Mutating a nanobody against a DUF6673 protein

The target was a DUF6673 domain-containing protein from Eubacteriales, possibly one domain of it: MSMLKICGQELELDLFDADTMEIYEKSLNKVVERSKESAKHTELSNAEGIRETCGIMKDFFDEVFGDGTAEKLFKGKNNLAICMDAFGIVSSEAGKMKGQVNAITNKYNLNRAQRRQEGKKNKHGKNGAVVTPTGNASGRDNS

The starting binder was a nanobody: QVQLQESGGGLVQPGGSLRLSCAASGTDLGSNFMGWYRQAPGKERELVASIFFDGSIDYAESVEGRFTISRDNVKNTLYLQMNSLKPEDTAMYYCRDIFLQSWGQGTQVTVSS

The site was mostly helical. It included the target's Val31, Val32, Ser35, Lys36 and Ala39, a loop around Thr42, and a largely nonpolar patch of Thr53, Met57, Leu80, Met84 and Phe87. Numbering runs sequentially along each chain, without an antibody scheme. All structures and binding effects here were predicted by computer, and none was measured. Each step mutated the best nanobody so far, called the reference, and was compared with it.

Step 1 combined F52V and D58F in CDR2 with L100F in CDR3. Phe52 had rested on the target's Val31, Val32 and Ser35, Asp58 had formed a salt bridge with its Lys36, and Leu100 had touched its Leu80. The variant scored below the reference. In a shifted pose, Phe100 added the target's Met84, but Val52 kept only Val32 and Phe58 found no stable partner. The lost packing and charge pairing may have outweighed the gain.

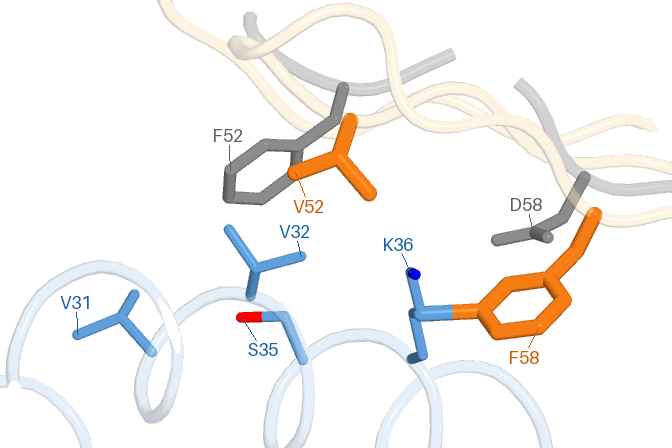
F52V and D58F near the target's Val31, Val32, Ser35 and Lys36, with old side chains gray, new ones orange and target residues blue. Each close-up shows one of several predicted models, with close polar atoms joined by dashes; the discussion ignores those that don't recur across predictions.

Step 2 made D54H, S56T and L100I. In CDR2, Asp54 had grazed the target's Val32, Gly139 and Arg140, while Ser56 had no lasting contact; Leu100 lay on the target's Leu80. The score stayed about level, so the reference stood. His54 reached the target's Leu28, Thr56 remained free, and Ile100 preserved the Leu80 contact, as might be expected of a similar aliphatic side chain.

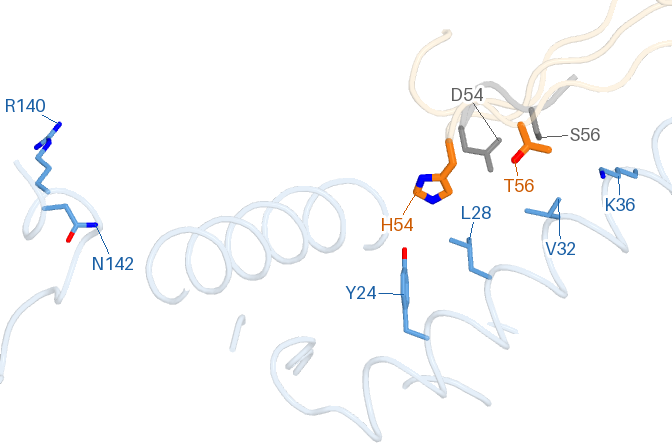
D54H and S56T with the target's Leu28, Val32, Lys36 and Arg140.

Step 3, F53A, removed a CDR2 ring that had leaned on the target's Phe87. It scored below the reference. The pose moved, and Ala53 only brushed the target's Ser91. A methyl group probably could not replace the ring's nonpolar surface.

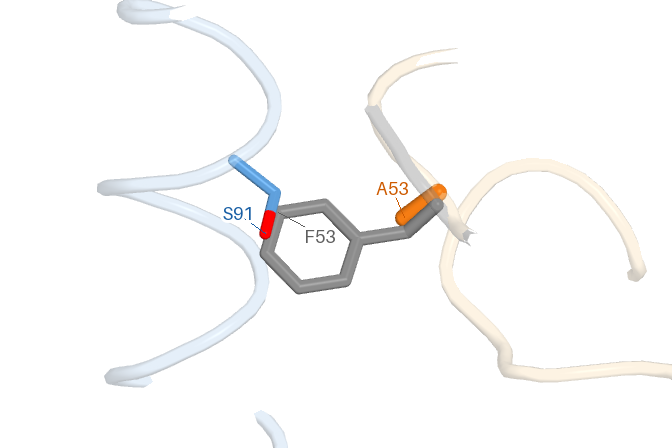
F53A near the target's Ser91, with the old binder laid onto the new pose.

In step 4, F99K replaced the CDR3 residue lying against the target's Thr53, Met57 and Met84. This mutation fell below the reference. Lys99 retained only Met84, suggesting that a flexible, charged chain suited this greasy patch poorly.

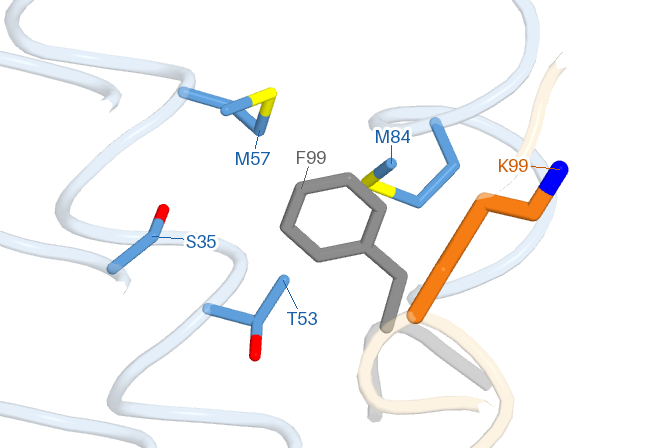
F99K with the target's Ser35, Thr53, Met57 and Met84.

Step 5 tried D54N, neutralizing the aspartate that skimmed the target's Val32, Gly139 and Arg140. It roughly tied with the reference and was not kept. Asn54 still grazed Val32, and framework Arg45 met the target's Thr42. The charge at binder position 54 seemed to matter little.

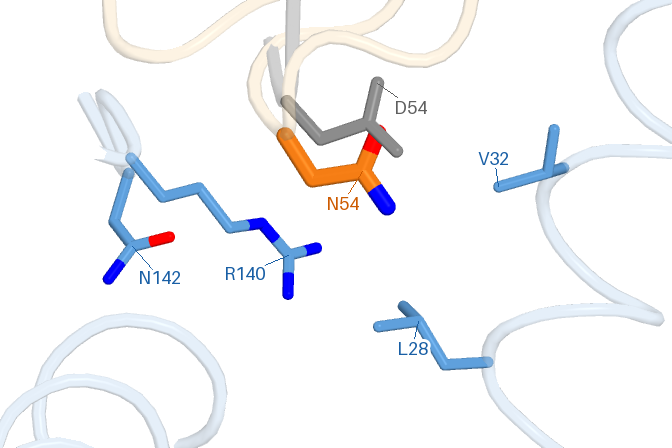
D54N with the target's Leu28, Val32, Arg140 and Asn142.

Step 6 changed CDR3 with R96K, I98R and Q101S. Arg96 had lightly touched the target's Ala39 and His41, Ile98 had sat on Ala39, and Gln101 on the target's Gly49. Together they scored below the reference. No reliable pose emerged, so contacts could not explain the drop or single out a mutation.

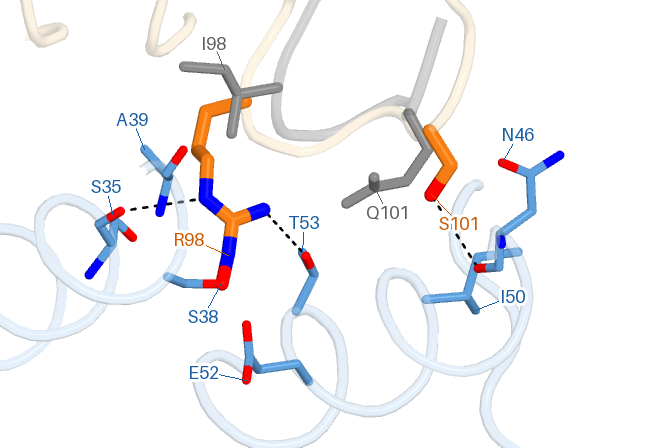
I98R and Q101S with the target's Ser38, Ala39, Asn46 and Thr53.

Step 7 introduced L100P where leucine met the target's Leu80. The score came in below the reference, and the binder's placement was uncertain. Proline restricts the backbone and lacks an amide hydrogen, so it may have distorted CDR3.

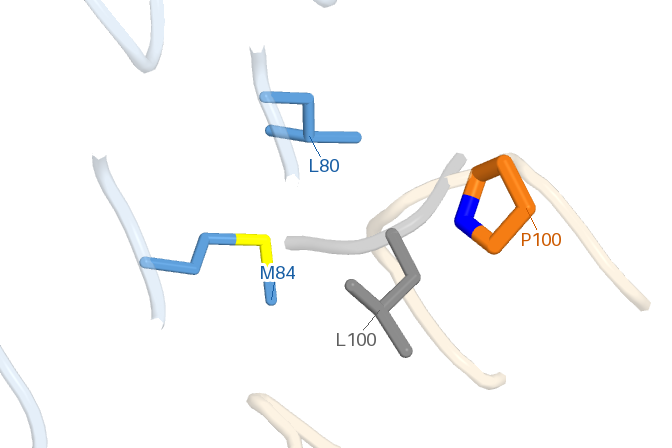
L100P with the target's Leu80 and Met84.

Step 8 made F99W, enlarging the ring on the target's Thr53, Met57 and Met84. It scored above the reference and replaced it. In a shifted pose, Trp99 kept those partners, added the target's Val31, Ser35 and Phe87, and hydrogen-bonded to Ser35 and, through the backbone, to Thr53. The binder's Phe52 also reached the target's Lys36, and Phe53 its Leu28. The indole probably filled the patch better while offering a hydrogen-bond donor that phenylalanine lacks.

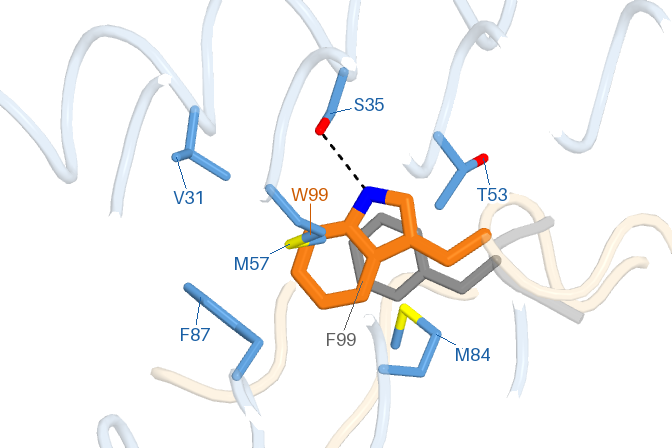
F99W with the target's Val31, Ser35, Thr53, Met57, Met84 and Phe87.

Step 9 was I98S, at the isoleucine resting on the target's Ala39. The result scored below the new reference. Ser98 made only glancing contact with the target's Ala39 and Thr53. Hydrogen bonds from Arg96 to the target's His41 backbone and from Trp99 to Thr53 disappeared, as did packing of framework Trp103 on the target's Thr42. A nonpolar residue here may have helped seat the whole loop.

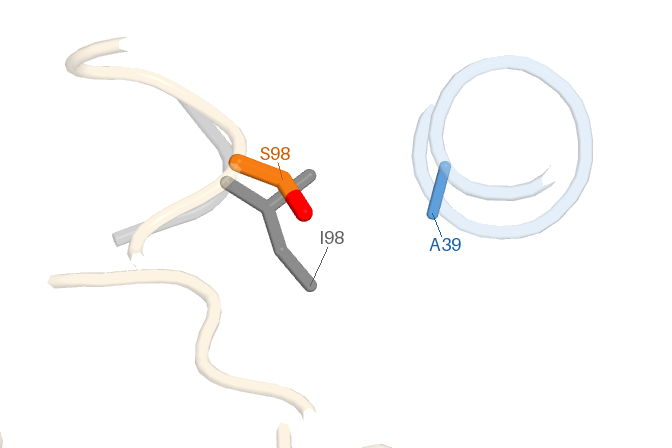
I98S with the target's Ala39.

Step 10 joined F33H, I98H and W99V. Phe33, in CDR1, had covered the target's Ser35, Lys36 and Ala39, Ile98 had touched Ala39, and Trp99 had spanned the nonpolar patch. The trio scored far below the reference. The pose changed, with His33 keeping only Ser35, His98 staying on Ala39, and Val99 holding only the target's Met84. Losing the indole was a likely cause, though it was not tested alone.

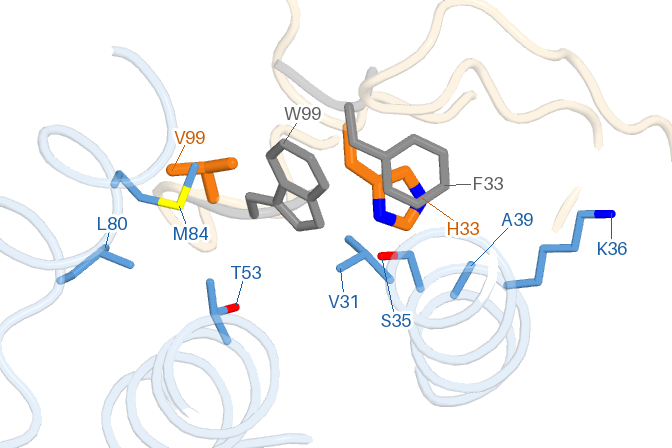
W99V and F33H with the target's Ser35, Lys36, Ala39, Thr53 and Met84.

Step 11 brought together D54I, G55F and W99Y. Asp54 had grazed the target's Leu28, Gly55 had no steady partner, and Trp99 had stretched from the target's Val31 to its Phe87. This design scored below the reference. In an altered pose, Ile54 had no stable contact, while Phe55 reached the target's Leu28, Phe87 and Ser91 as the binder's Phe53 left Leu28 and Ser91. Tyr99 still hydrogen-bonded to the target's Ser35 but lost Val31 and Phe87. Its smaller ring may have contributed to the decline.

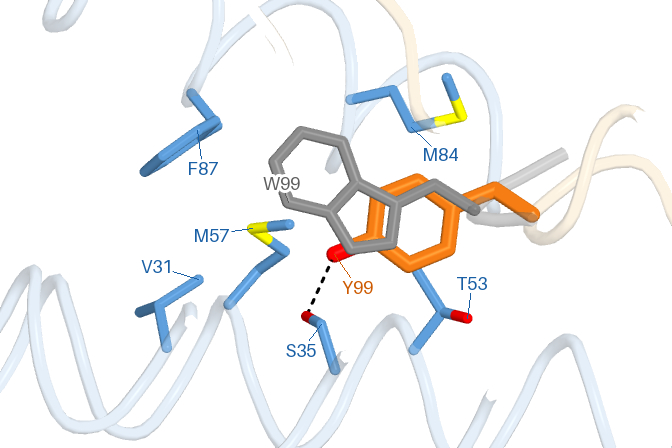
W99Y with the target's Val31, Ser35, Thr53, Met57, Met84 and Phe87.

Step 12 applied F33S, F52K and L100Y. The two phenylalanines had lined the target's helix from Val32 to Ala39, and Leu100 had touched its Leu80 and Met84. The score landed far below the reference, with no dependable pose. Removing both rings and placing a lysine near the target's Lys36 could have hurt, but no single cause was established.

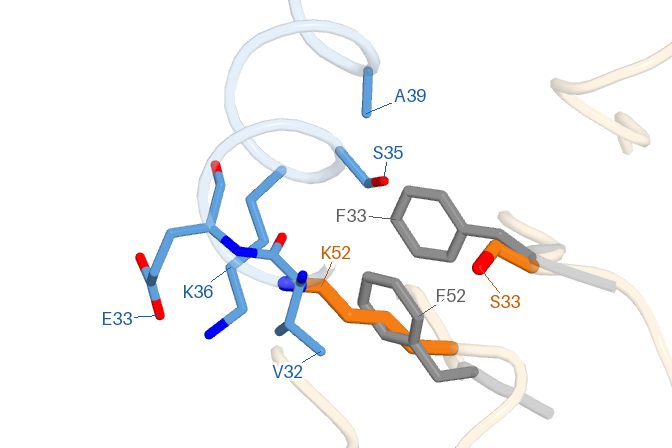
F52K and F33S with the target's Val32, Ser35, Lys36 and Ala39, the variant laid onto the earlier design's pose.

Step 13, Q101N, shortened the side chain lying on the target's Gly49. Scoring above the reference, it was carried forward. Asn101 hydrogen-bonded to the backbone of the target's Leu44. As the pose adjusted, Arg45 gained the target's Thr42, Phe52 traded its Lys36 for Val31, and Trp99 lost Val31. The shorter amide probably had the right reach for the target loop.

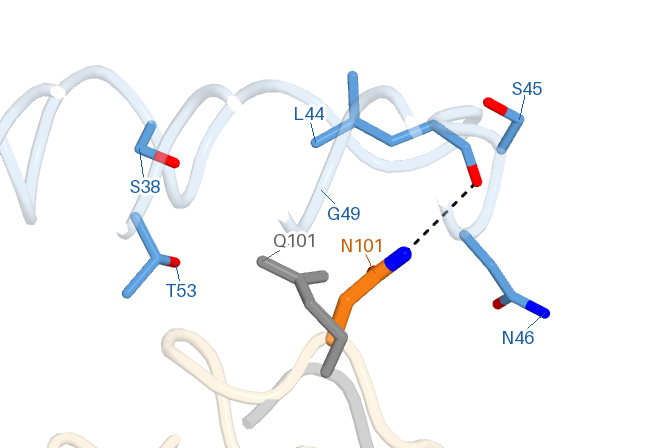
Q101N with the target's Leu44, Ser45, Asn46 and Gly49.

In step 14, R96W replaced an arginine that now hydrogen-bonded to the backbone of the target's Ala39 and His41. It scored far below the reference and could not be placed with confidence. A bulky indole presumably could not reproduce the way arginine's guanidinium group reaches backbone carbonyls.

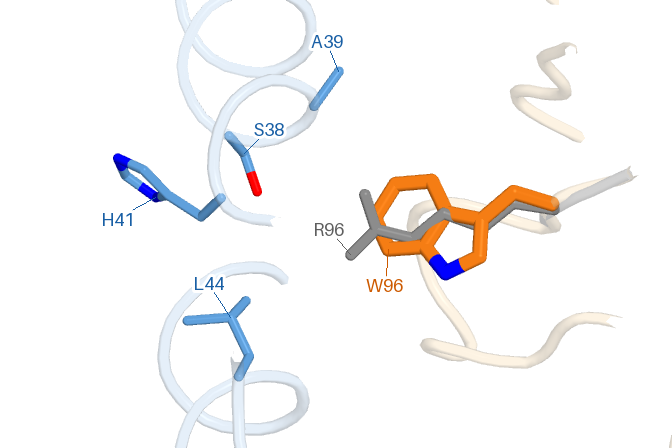
R96W with the target's Ser38, Ala39, His41 and Leu44, the variant laid onto the earlier design's pose.

Step 15 tested I98V, trimming the side chain on the target's Ala39. The score was about unchanged, and the reference stayed. Val98 held that contact, though Phe52 lost the target's Val31. Unlike serine, valine apparently supplied enough nonpolar surface.

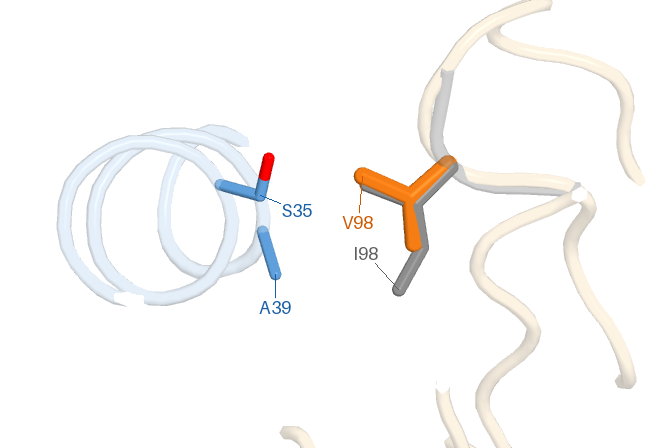
I98V with the target's Ser35 and Ala39.

Step 16 combined F33V, F52Y and I98V. Phe33 had lain on the target's Ser35, Lys36 and Ala39, Phe52 on its Val31 and Val32, and Ile98 on Ala39. The combination scored above the reference and was adopted. Val33 kept only Ser35, Tyr52 covered Val32, Ser35 and Lys36, and Val98 touched the target's Ser38 as well as Ala39. Phe53 gained Val31 and Val32, and Trp99 regained Val31 but stopped packing against Ser35. The smaller Val33 may have made room for Tyr52. I98V alone had been neutral, but the contributions here could not be separated.

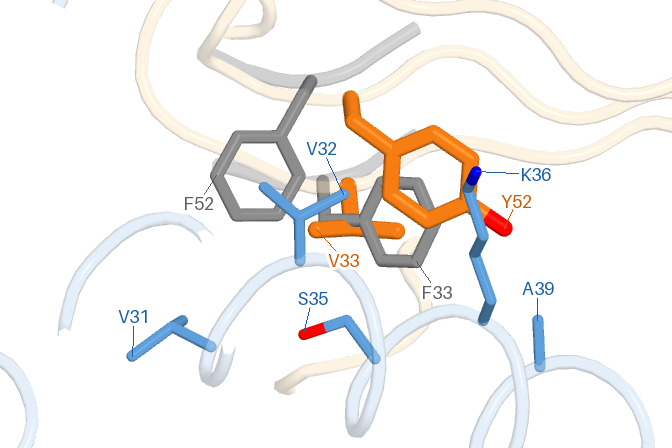
F52Y and F33V with the target's Val31, Val32, Ser35, Lys36 and Ala39.

The best design carried F33V, F52Y, I98V, F99W and Q101N, scored far above the start, and had a confidently predicted interface: QVQLQESGGGLVQPGGSLRLSCAASGTDLGSNVMGWYRQAPGKERELVASIYFDGSIDYAESVEGRFTISRDNVKNTLYLQMNSLKPEDTAMYYCRDVWLNSWGQGTQVTVSS

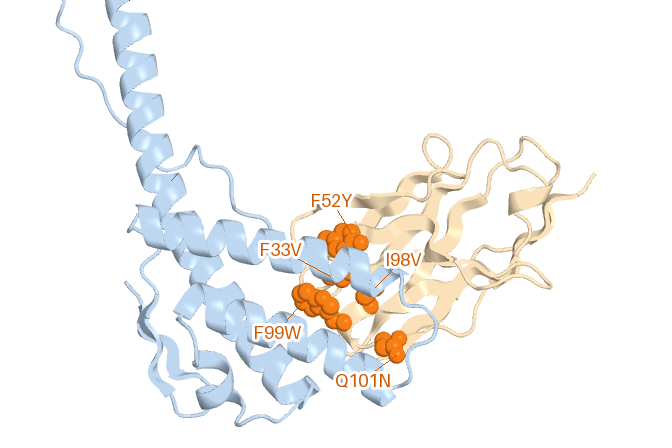
The whole final complex, with the target pale blue, the binder pale orange and side chains that differ from the start as orange spheres.

For this target, the predictions favored tryptophan at binder position 99, covering the target's Val31, Thr53, Met57, Met84 and Phe87 and hydrogen-bonding to its Ser35. They favored aliphatic neighbors, with valine or isoleucine at 98 on the target's Ala39 and leucine at 100 on its Leu80 and Met84. Aromatic rings at binder positions 52 and 53 suited the target's helix from Leu28 to Lys36, and valine sufficed at 33 alongside Tyr52. The binder's Arg96 and Asn101 supplied hydrogen bonds to the target backbone at Ala39, His41 and Leu44, while framework Tyr37 and Trp103 rested on its Thr42. Binder position 54 tolerated polar substitutions. The predictions argued against alanine at 53, tryptophan at 96, serine at 98, lysine at 99 and proline at 100, and, less directly, against giving up the ring at 52 or shrinking the one at 99.